# Side-chain swaps in a minibinder against a Nevskiales beta-lactamase hydrolase domain-containing protein

Target sequence, possibly a single domain of the protein: MLQSLELPNEMRVSDTMLSAGQPDGMQFRQAADAGVQHVINLRPLQEQGEDESSLVEELGMRYHHLPIAGPQDLNADTVRMLDGLLSEIGSAPTVFHCASGNRVGAMLALRAAWHQGMDSDAALALGRQSGLTKMEPLVREILDSTPPAA

Starting minibinder, 89 residues: MEEIDYEEALKSLILDSYEDLMYGLSIYYILLRRAKREGKSPEEIISNADKFVKKVKEKIIEKAKKYFGKLTEKELEELIDRVIKEALQ

Predicted complex (target, then binder):
Amino acid sequence: MLQSLELPNEMRVSDTMLSAGQPDGMQFRQAADAGVQHVINLRPLQEQGEDESSLVEELGMRYHHLPIAGPQDLNADTVRMLDGLLSEIGSAPTVFHCASGNRVGAMLALRAAWHQGMDSDAALALGRQSGLTKMEPLVREILDSTPPAA
Amino acid sequence: MEEIDYEEALKSLILDSYEDLMYGLSIYYILLRRAKREGKSPEEIISNADKFVKKVKEKIIEKAKKYFGKLTEKELEELIDRVIKEALQ
């Protein structure tokens, strides 16, 4: 069970996954020391201004970059890529972050609806548990106007 | 069953960070999707659509780059164009 790391806006997604806003370098070191093996970052390089992959990999963790630059990137393709990535990661300890955690919660909500068979209300509840706050109306709009594939 | 007044939210939007930009783009996307679903042009539903785009560009220029990371004006324009294109697809 991955313990709390006191990351910005940290939420517990599962026994092995924490969602968060942007960790600093000390927090990445603490994550590695705690046994985190994977970091998933949704922030585009243009937003961050620097490439965190070198630090994460130097600390012995695997770095995964799936940039979500705005609402236009919350779609079937990016959610399918996330779903595939989470299947590969399995139960390995993971930190899943963006700037505030909102995009993490949004992506997990969409995955819950489109790949885990949850209805919209259940998917949004999972999103809120995983960092979704101000972006919740956007996720509801997407779920209401983009029904899952049969 | 409270509905958010998205037109008023856009008029009062604070743009002091990338996260604020993300929120504004999310509202704009919602309004565009609703207009398309109802068969109306975005302008028929969002009287301020063009004003939103202009306000966002002016705010980026006014606030200097440090508030919005490494996002250039060209990259902002491309981002907004993608939001519009995807919302209206």

The site on the target had a largely nonpolar middle, formed by Ala69, Pro71, Met135, Pro137 and Leu138, among polar residues including Gln46, Glu47, Gln72, Ser100, Arg103 and Glu141. The binder laid its second helix across this surface, from Tyr18 to Arg37, with further contacts from its fourth helix, its N-terminal region and the loop carrying Lys70.

All structures and outcomes here came from structure prediction, and binding was never measured. A script chose the swaps, always in the binder, and each candidate was built on and compared with the current lead, initially the starting design.

## 1. Glu19 and Val83

Aspartate in place of Glu19 and alanine in place of Val83 made the design far less likely to bind, by the model. Glu19 had hydrogen-bonded to target Ser100, while Val83 had rested against target Pro71 and Gln72. Both shorter side chains may have fallen out of reach, but no reliable complex emerged to show it.

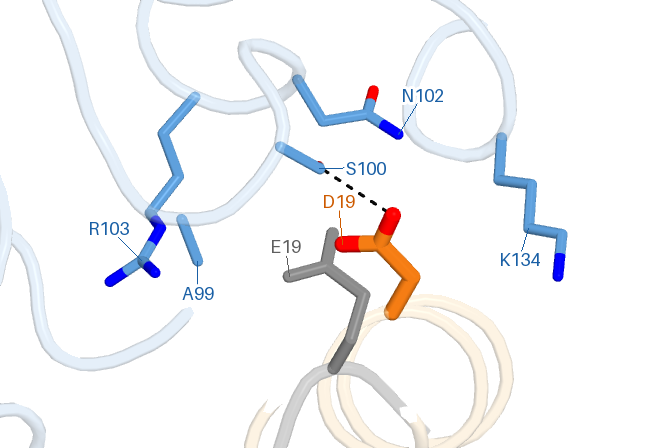
Aspartate (new, orange) in place of Glu19 (old, gray), with target residues including Ser100 and Arg103 in blue. Only one of the repeated predictions is pictured each time, with dashes for its possible hydrogen bonds; some don't hold up in repeat predictions, and the text doesn't count them.

## 2. Tyr18 and Tyr23

With leucine in place of Tyr18 and phenylalanine in place of Tyr23, predicted binding became much less likely. Tyr18 had lain against target Glu47 and hydrogen-bonded to the backbone of target Ala69, and Tyr23 had touched target Lys134. Leucine could not supply that hydrogen bond, one possible reason why the binder could no longer be placed with confidence.

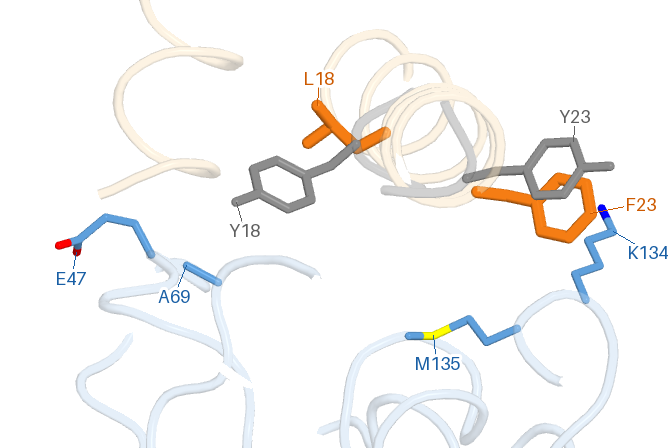
Leucine in place of Tyr18 and phenylalanine in place of Tyr23, with target Glu47, Ala69 and Lys134.

## 3. Glu19 and Arg34

This candidate carried histidine in place of Glu19 and lysine in place of Arg34, and the model judged it far less likely to bind. Its position on the target was uncertain. Lysine kept the charge that had paired Arg34 with target Glu141, though with less reach, whereas histidine removed the carboxylate beside target Ser100. Either could have mattered.

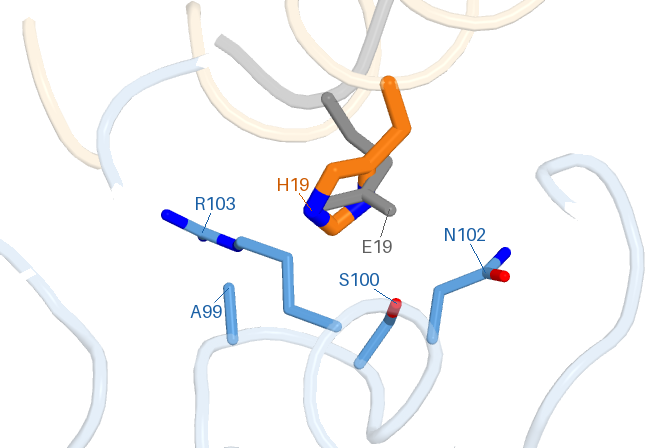
Histidine in place of Glu19, with target Ser100 and Arg103.

## 4. Ile4 and Leu25

Valine in place of Ile4 and isoleucine in place of Leu25 sharply lowered the modelled likelihood of binding. The original residues had met target Pro137 and Pro71, respectively. Both swaps were chemically mild, and with no dependable structure, the contacts did not explain so large an effect.

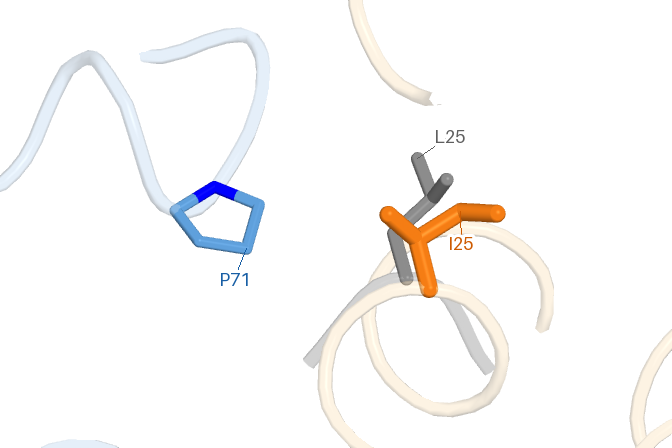
Isoleucine in place of Leu25, with target Pro71.

## 5. Leu25 and Ile30

Tyrosine in place of Leu25, together with leucine in place of Ile30, left the design much less likely to bind in the prediction. Leu25 had covered target Pro71, and Ile30 had nestled among target Pro137, Leu138 and Glu141. Added bulk or shifted branching may have spoiled the fit, although the new contacts remained unresolved.

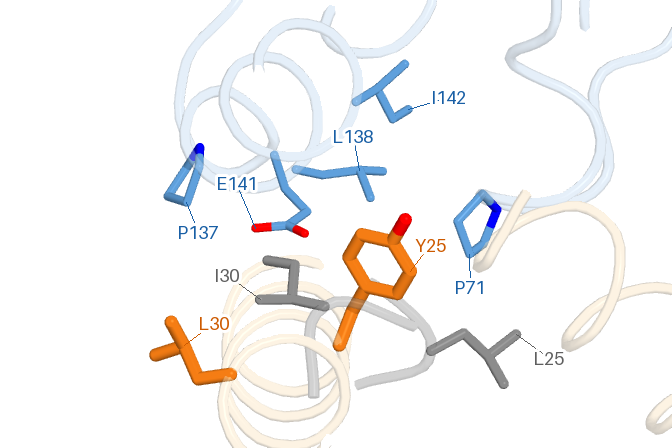
Tyrosine in place of Leu25 and leucine in place of Ile30, overlaid on the lead's pose, with target Pro71, Pro137 and Leu138.

## 6. Tyr18 and Arg82

The swaps were alanine in place of Tyr18 and tyrosine in place of Arg82. By the model, binding was far less likely, and no convincing arrangement appeared. Alanine removed the ring against target Glu47 and the hydroxyl that reached target Ala69, while tyrosine could not reproduce the salt bridge from Arg82 to target Asp73.

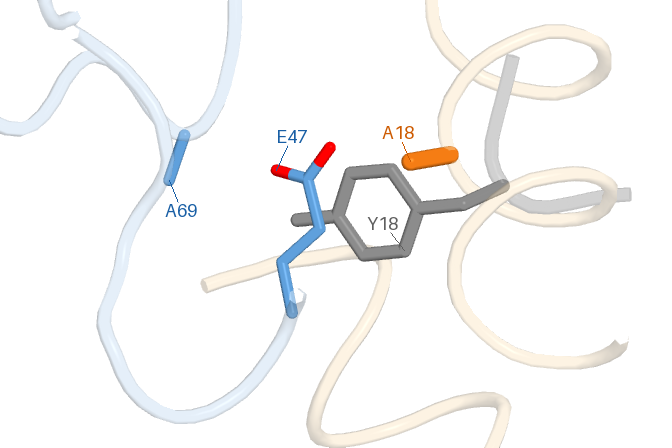
Alanine in place of Tyr18, with target Glu47 and Ala69.

## 7. Met22 and Tyr23

Given isoleucine in place of Met22 and tryptophan in place of Tyr23, the model found binding much less likely. Met22 had sat centrally, against target Ala69, Gly70, Arg103 and Met135, with Tyr23 alongside on target Lys134. Either the branched side chain or the larger ring might have disturbed this packing, but the complex was too uncertain to tell.

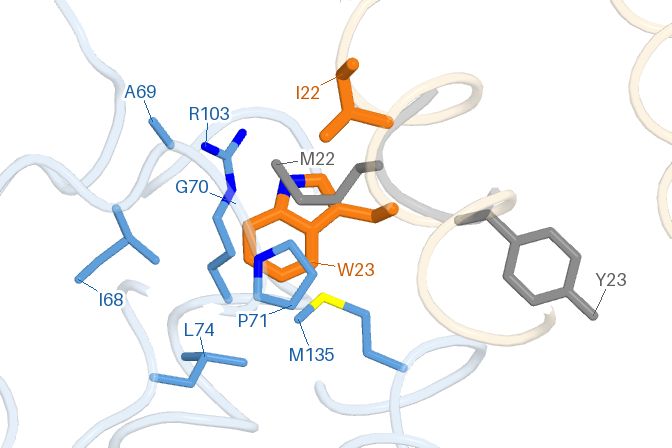
Isoleucine in place of Met22 and tryptophan in place of Tyr23, with target Ala69, Arg103 and Met135.

## 8. Tyr6 and Glu19

Histidine in place of Tyr6 and phenylalanine in place of Glu19 gave a candidate predicted to be far less likely to bind. Tyr6 had leaned on target Pro137. Phenylalanine offered target Ser100 no hydrogen bond, and this third replacement of Glu19 to leave the binder poorly placed hinted that glutamate's length and charge both mattered.

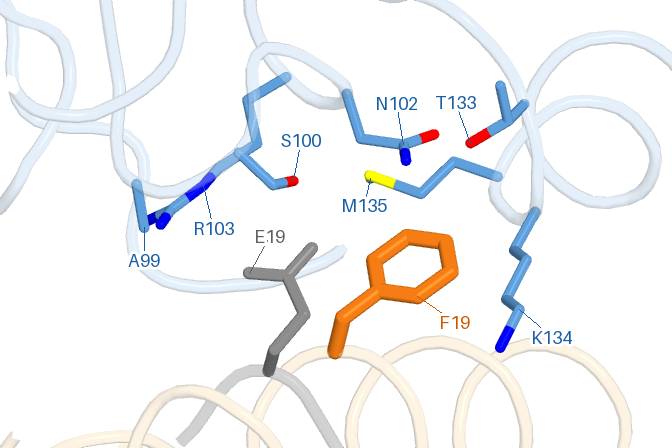
Phenylalanine in place of Glu19, with target Ser100, Arg103 and Lys134.

## 9. Tyr29 and Lys70

With arginine in place of Tyr29 and tyrosine in place of Lys70, the computed chance of binding fell steeply. Tyr29 had covered target Pro71, Leu138 and Ile142, a nonpolar patch probably ill suited to a charge. Lys70 had touched target Gly49 and bonded backbone to backbone with target Gln46, which tyrosine could in principle also do. No trustworthy structure settled the question.

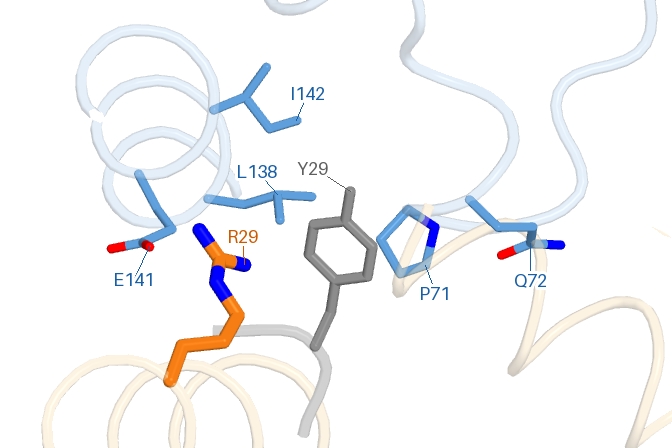
Arginine in place of Tyr29, overlaid on the lead's pose, with target Pro71, Leu138 and Ile142.

## 10. Ser26 and Tyr29

Leucine in place of Ser26 came with phenylalanine in place of Tyr29, and the pair made binding much less likely, by the model. Both original residues had contacted target Leu138. Leucine may have crowded a space sized for serine, or the tyrosine hydroxyl may have been missed. The new interface was undefined, and the starting design remained the current lead.

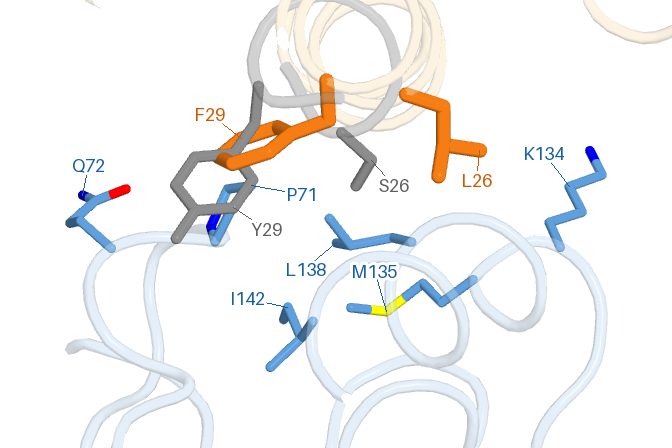
Leucine in place of Ser26 and phenylalanine in place of Tyr29, with target Pro71, Met135 and Leu138.

## 11. Lys54 and Glu86

Glutamate in place of Lys54 and histidine in place of Glu86 made the design more likely to bind, by the model. Position 54, on the binder's third helix, had no consistent target contact before or after. His86 lay against target Gln72, as the glutamate had.

Elsewhere, binder Arg82 lost its salt bridge to target Asp73, and binder Val83 lost touch with target Gln72. The contacts thus did not explain the gain, and neither swap could be credited alone. Both were carried forward in the current lead.

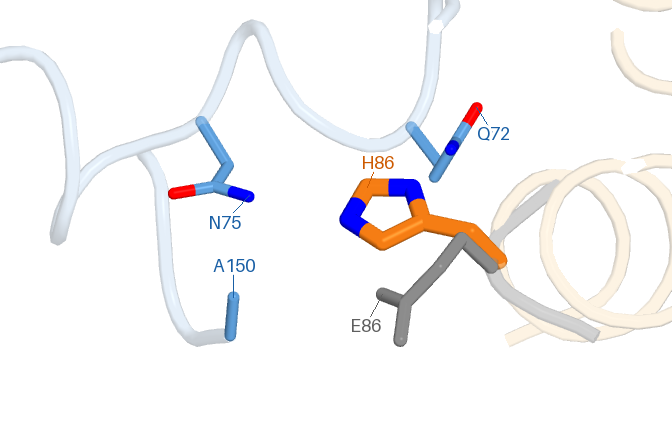
Histidine in place of Glu86, with target Gln72 and Asn75.

## 12. Met22 and Asp50

This candidate had isoleucine in place of Met22 and asparagine in place of Asp50. It was predicted to be more likely to bind and became the current lead. Ile22 kept the contacts with target Ala69, Arg103 and Met135 but not Gly70, while position 50 stayed without a regular partner. Binder Glu75 gained contact with target Gln46, and binder Arg82 eased away from target Gln72.

A less flexible hydrophobic side chain may have suited the central site, although its effect was not isolated. The result also suggested that tryptophan at position 23 had been the problem in candidate 7.

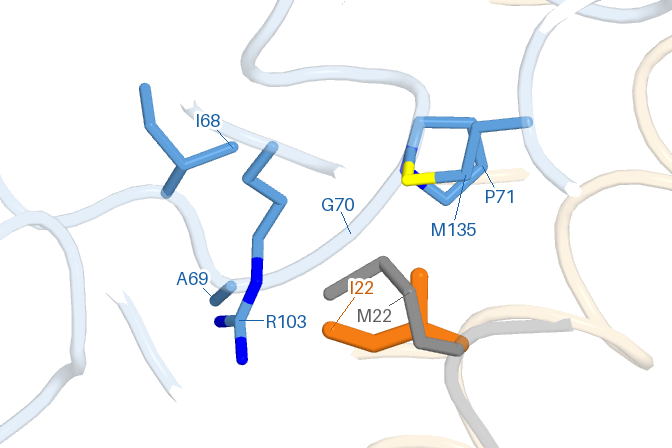
Isoleucine in place of Met22, with target Ala69, Gly70, Arg103 and Met135.

## 13. Arg33 and Lys70

Histidine in place of Arg33 and arginine in place of Lys70 left the modelled likelihood of binding about unchanged. His33 touched target Glu141 and Ser145, hydrogen-bonding to the former where arginine had bonded to the latter. Arg70 kept the backbone bond to target Gln46 and added a hydrogen bond to the backbone of target Gly49, and binder Arg82 returned to target Gln72. These extra contacts brought no evident benefit, and neither swap was kept.

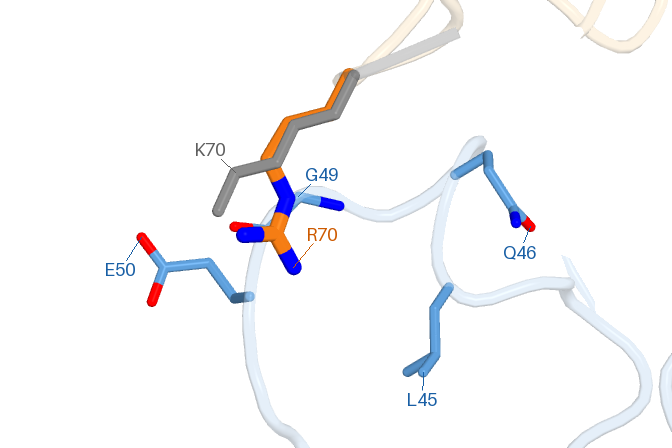
Arginine in place of Lys70, with target Gln46 and Gly49.

## 14. Tyr23 and Leu25

With aspartate in place of Tyr23 and tryptophan in place of Leu25, the design was far less likely to bind, according to the model. Aspartate might have paired with target Lys134, but it lacked the ring that had rested there. Tryptophan may also have been too large for leucine's spot on target Pro71. No clear binding mode remained.

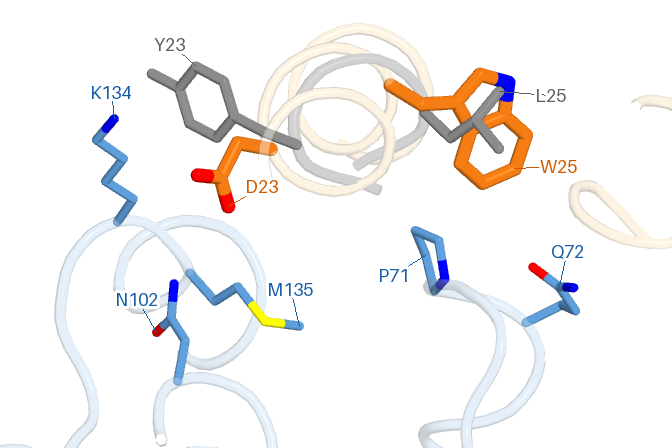
Aspartate in place of Tyr23 and tryptophan in place of Leu25, with target Pro71 and Lys134.

## 15. Glu19 and Phe68

Proline in place of Glu19 and arginine in place of Phe68 greatly reduced the predicted chance of binding. In the current lead, Glu19 both hydrogen-bonded to target Ser100 and formed a salt bridge with target Arg103, whereas Phe68 only grazed target Gln46 and Glu47. Proline could make neither bond and tends to distort helices, so it seemed the likelier reason the complex became uncertain.

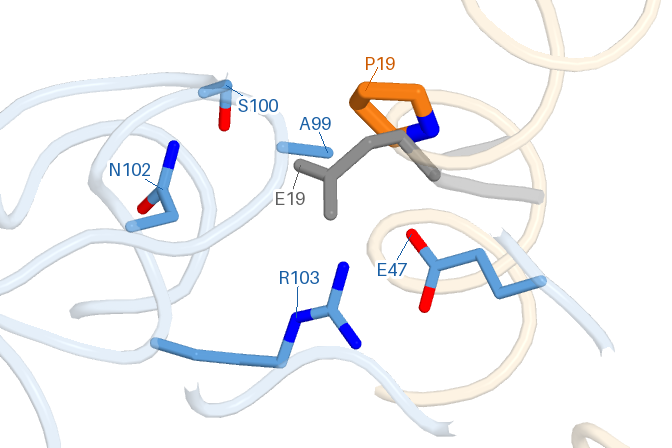
Proline in place of Glu19, with target Glu47, Ser100 and Arg103.

## 16. Arg34 and Arg82

The script put tyrosine in place of Arg34 and glutamine in place of Arg82, and the model rated binding much less likely. Arg82 by now merely brushed target Gln72, but Arg34 still formed a salt bridge with target Glu141. Losing that charge pair was a plausible cause, though no reliable structure confirmed it.

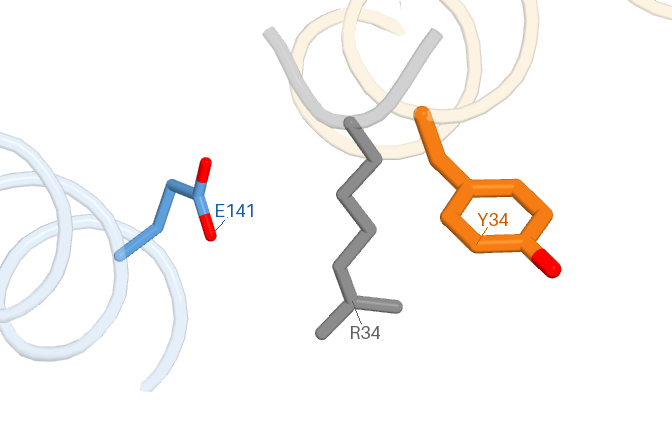
Tyrosine in place of Arg34, with target Glu141.

## 17. Tyr18 and Arg33

Lysine in place of Tyr18, combined with histidine in place of Arg33, made predicted binding far less likely, with no settled placement on the target. His33 had been tolerated in candidate 13, which pointed toward position 18. A possible attraction to target Glu47 apparently could not replace tyrosine's packing and its bond to the backbone of target Ala69.

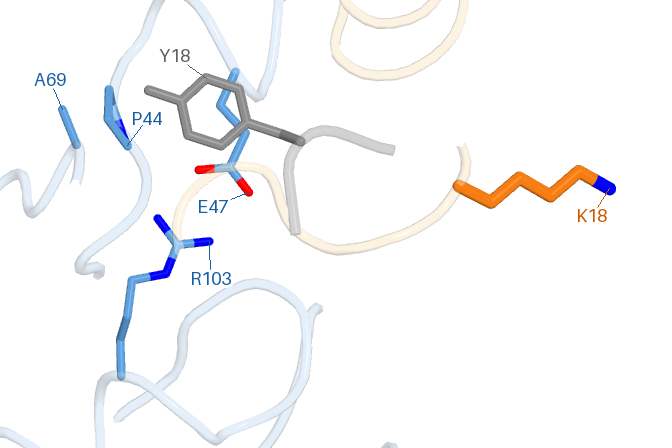
Lysine in place of Tyr18, overlaid on the lead's pose, with target Glu47 and Ala69.

## 18. Ala64 and Lys70

With proline in place of Ala64 and asparagine in place of Lys70, the model found binding more likely, and both swaps entered the current lead. Loop position 64 made no lasting target contact in either form. Asn70 kept the backbone bond to target Gln46 but gave up the contact with target Gly49, and binder Arg82 regained its salt bridge to target Asp73. Proline may have stiffened the loop, or asparagine may have eased its turn, but the two effects could not be separated.

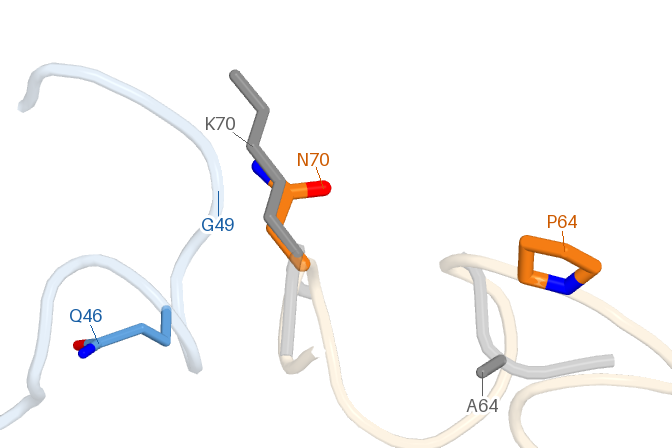
Proline in place of Ala64 and asparagine in place of Lys70, with target Gln46 and Gly49.

## 19. Ile30 and His86

Tryptophan in place of Ile30 and serine in place of His86 produced a candidate far less likely to bind, by the model. Trp30 met target Ile142 instead of Pro137, Leu138 and Glu141, and Ser86 hardly reached target Gln72. Binder Arg33 lost target Glu141 and Ser145, and binder Arg82 lost target Asp73.

New contacts, from binder Glu19, Asp20 and Ser26 to target Ser100, Lys134 and Pro71 respectively, did not compensate. The bulky ring may have shifted the second helix. Neither swap was kept.

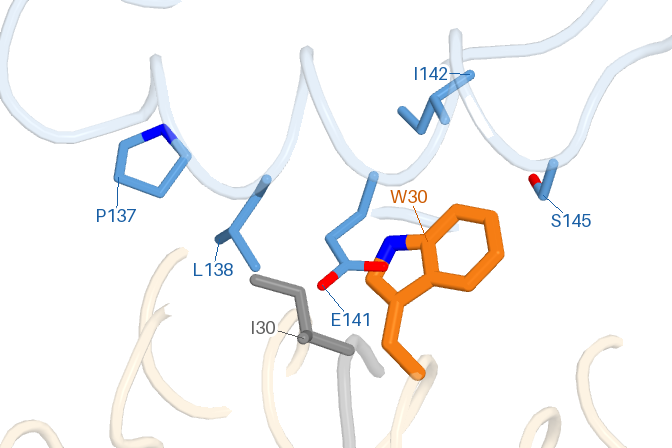
Tryptophan in place of Ile30, with target Pro137, Leu138, Glu141 and Ile142.

## The final design and what the target favored

Candidate 18 was the best overall, and far more likely to bind than the starting design, by the model. Its confidently predicted complex carried the new binder residues Ile22, Asn50, Glu54, Pro64, Asn70 and His86.

Final sequence: MEEIDYEEALKSLILDSYEDLIYGLSIYYILLRRAKREGKSPEEIISNANKFVEKVKEKIIEKPKKYFGNLTEKELEELIDRVIKHALQ

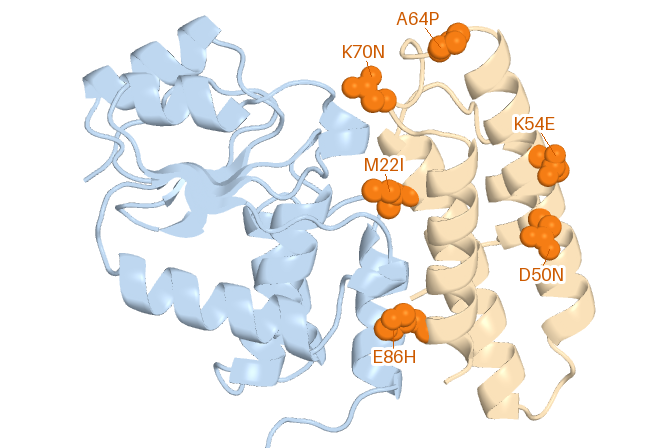
The whole final complex, with the target in pale blue, the binder in pale orange and the changed side chains as orange spheres.

Because swaps came in pairs, preferences at single positions remained inferences. The predictions favored an interface carried by the binder's second helix. At one end, it had tyrosine at 18 for the backbone of target Ala69 and glutamate at 19 for target Ser100 and Arg103. At the other, arginines at 34 and the untested 37 paired with target Glu141. Between them, the favored binder had aliphatic side chains at 22, 25 and 30 (isoleucine, leucine and isoleucine), a small serine at 26 and tyrosines at 23 and 29.

There was more freedom at binder positions 33, 86 and 70, the last of which held target Gln46 through its backbone, and every predicted gain included a swap outside the interface. The predictions argued against replacing binder Tyr18 or Glu19, putting charge at 23 or 29, or adding bulk at 23, 25, 26 or 30.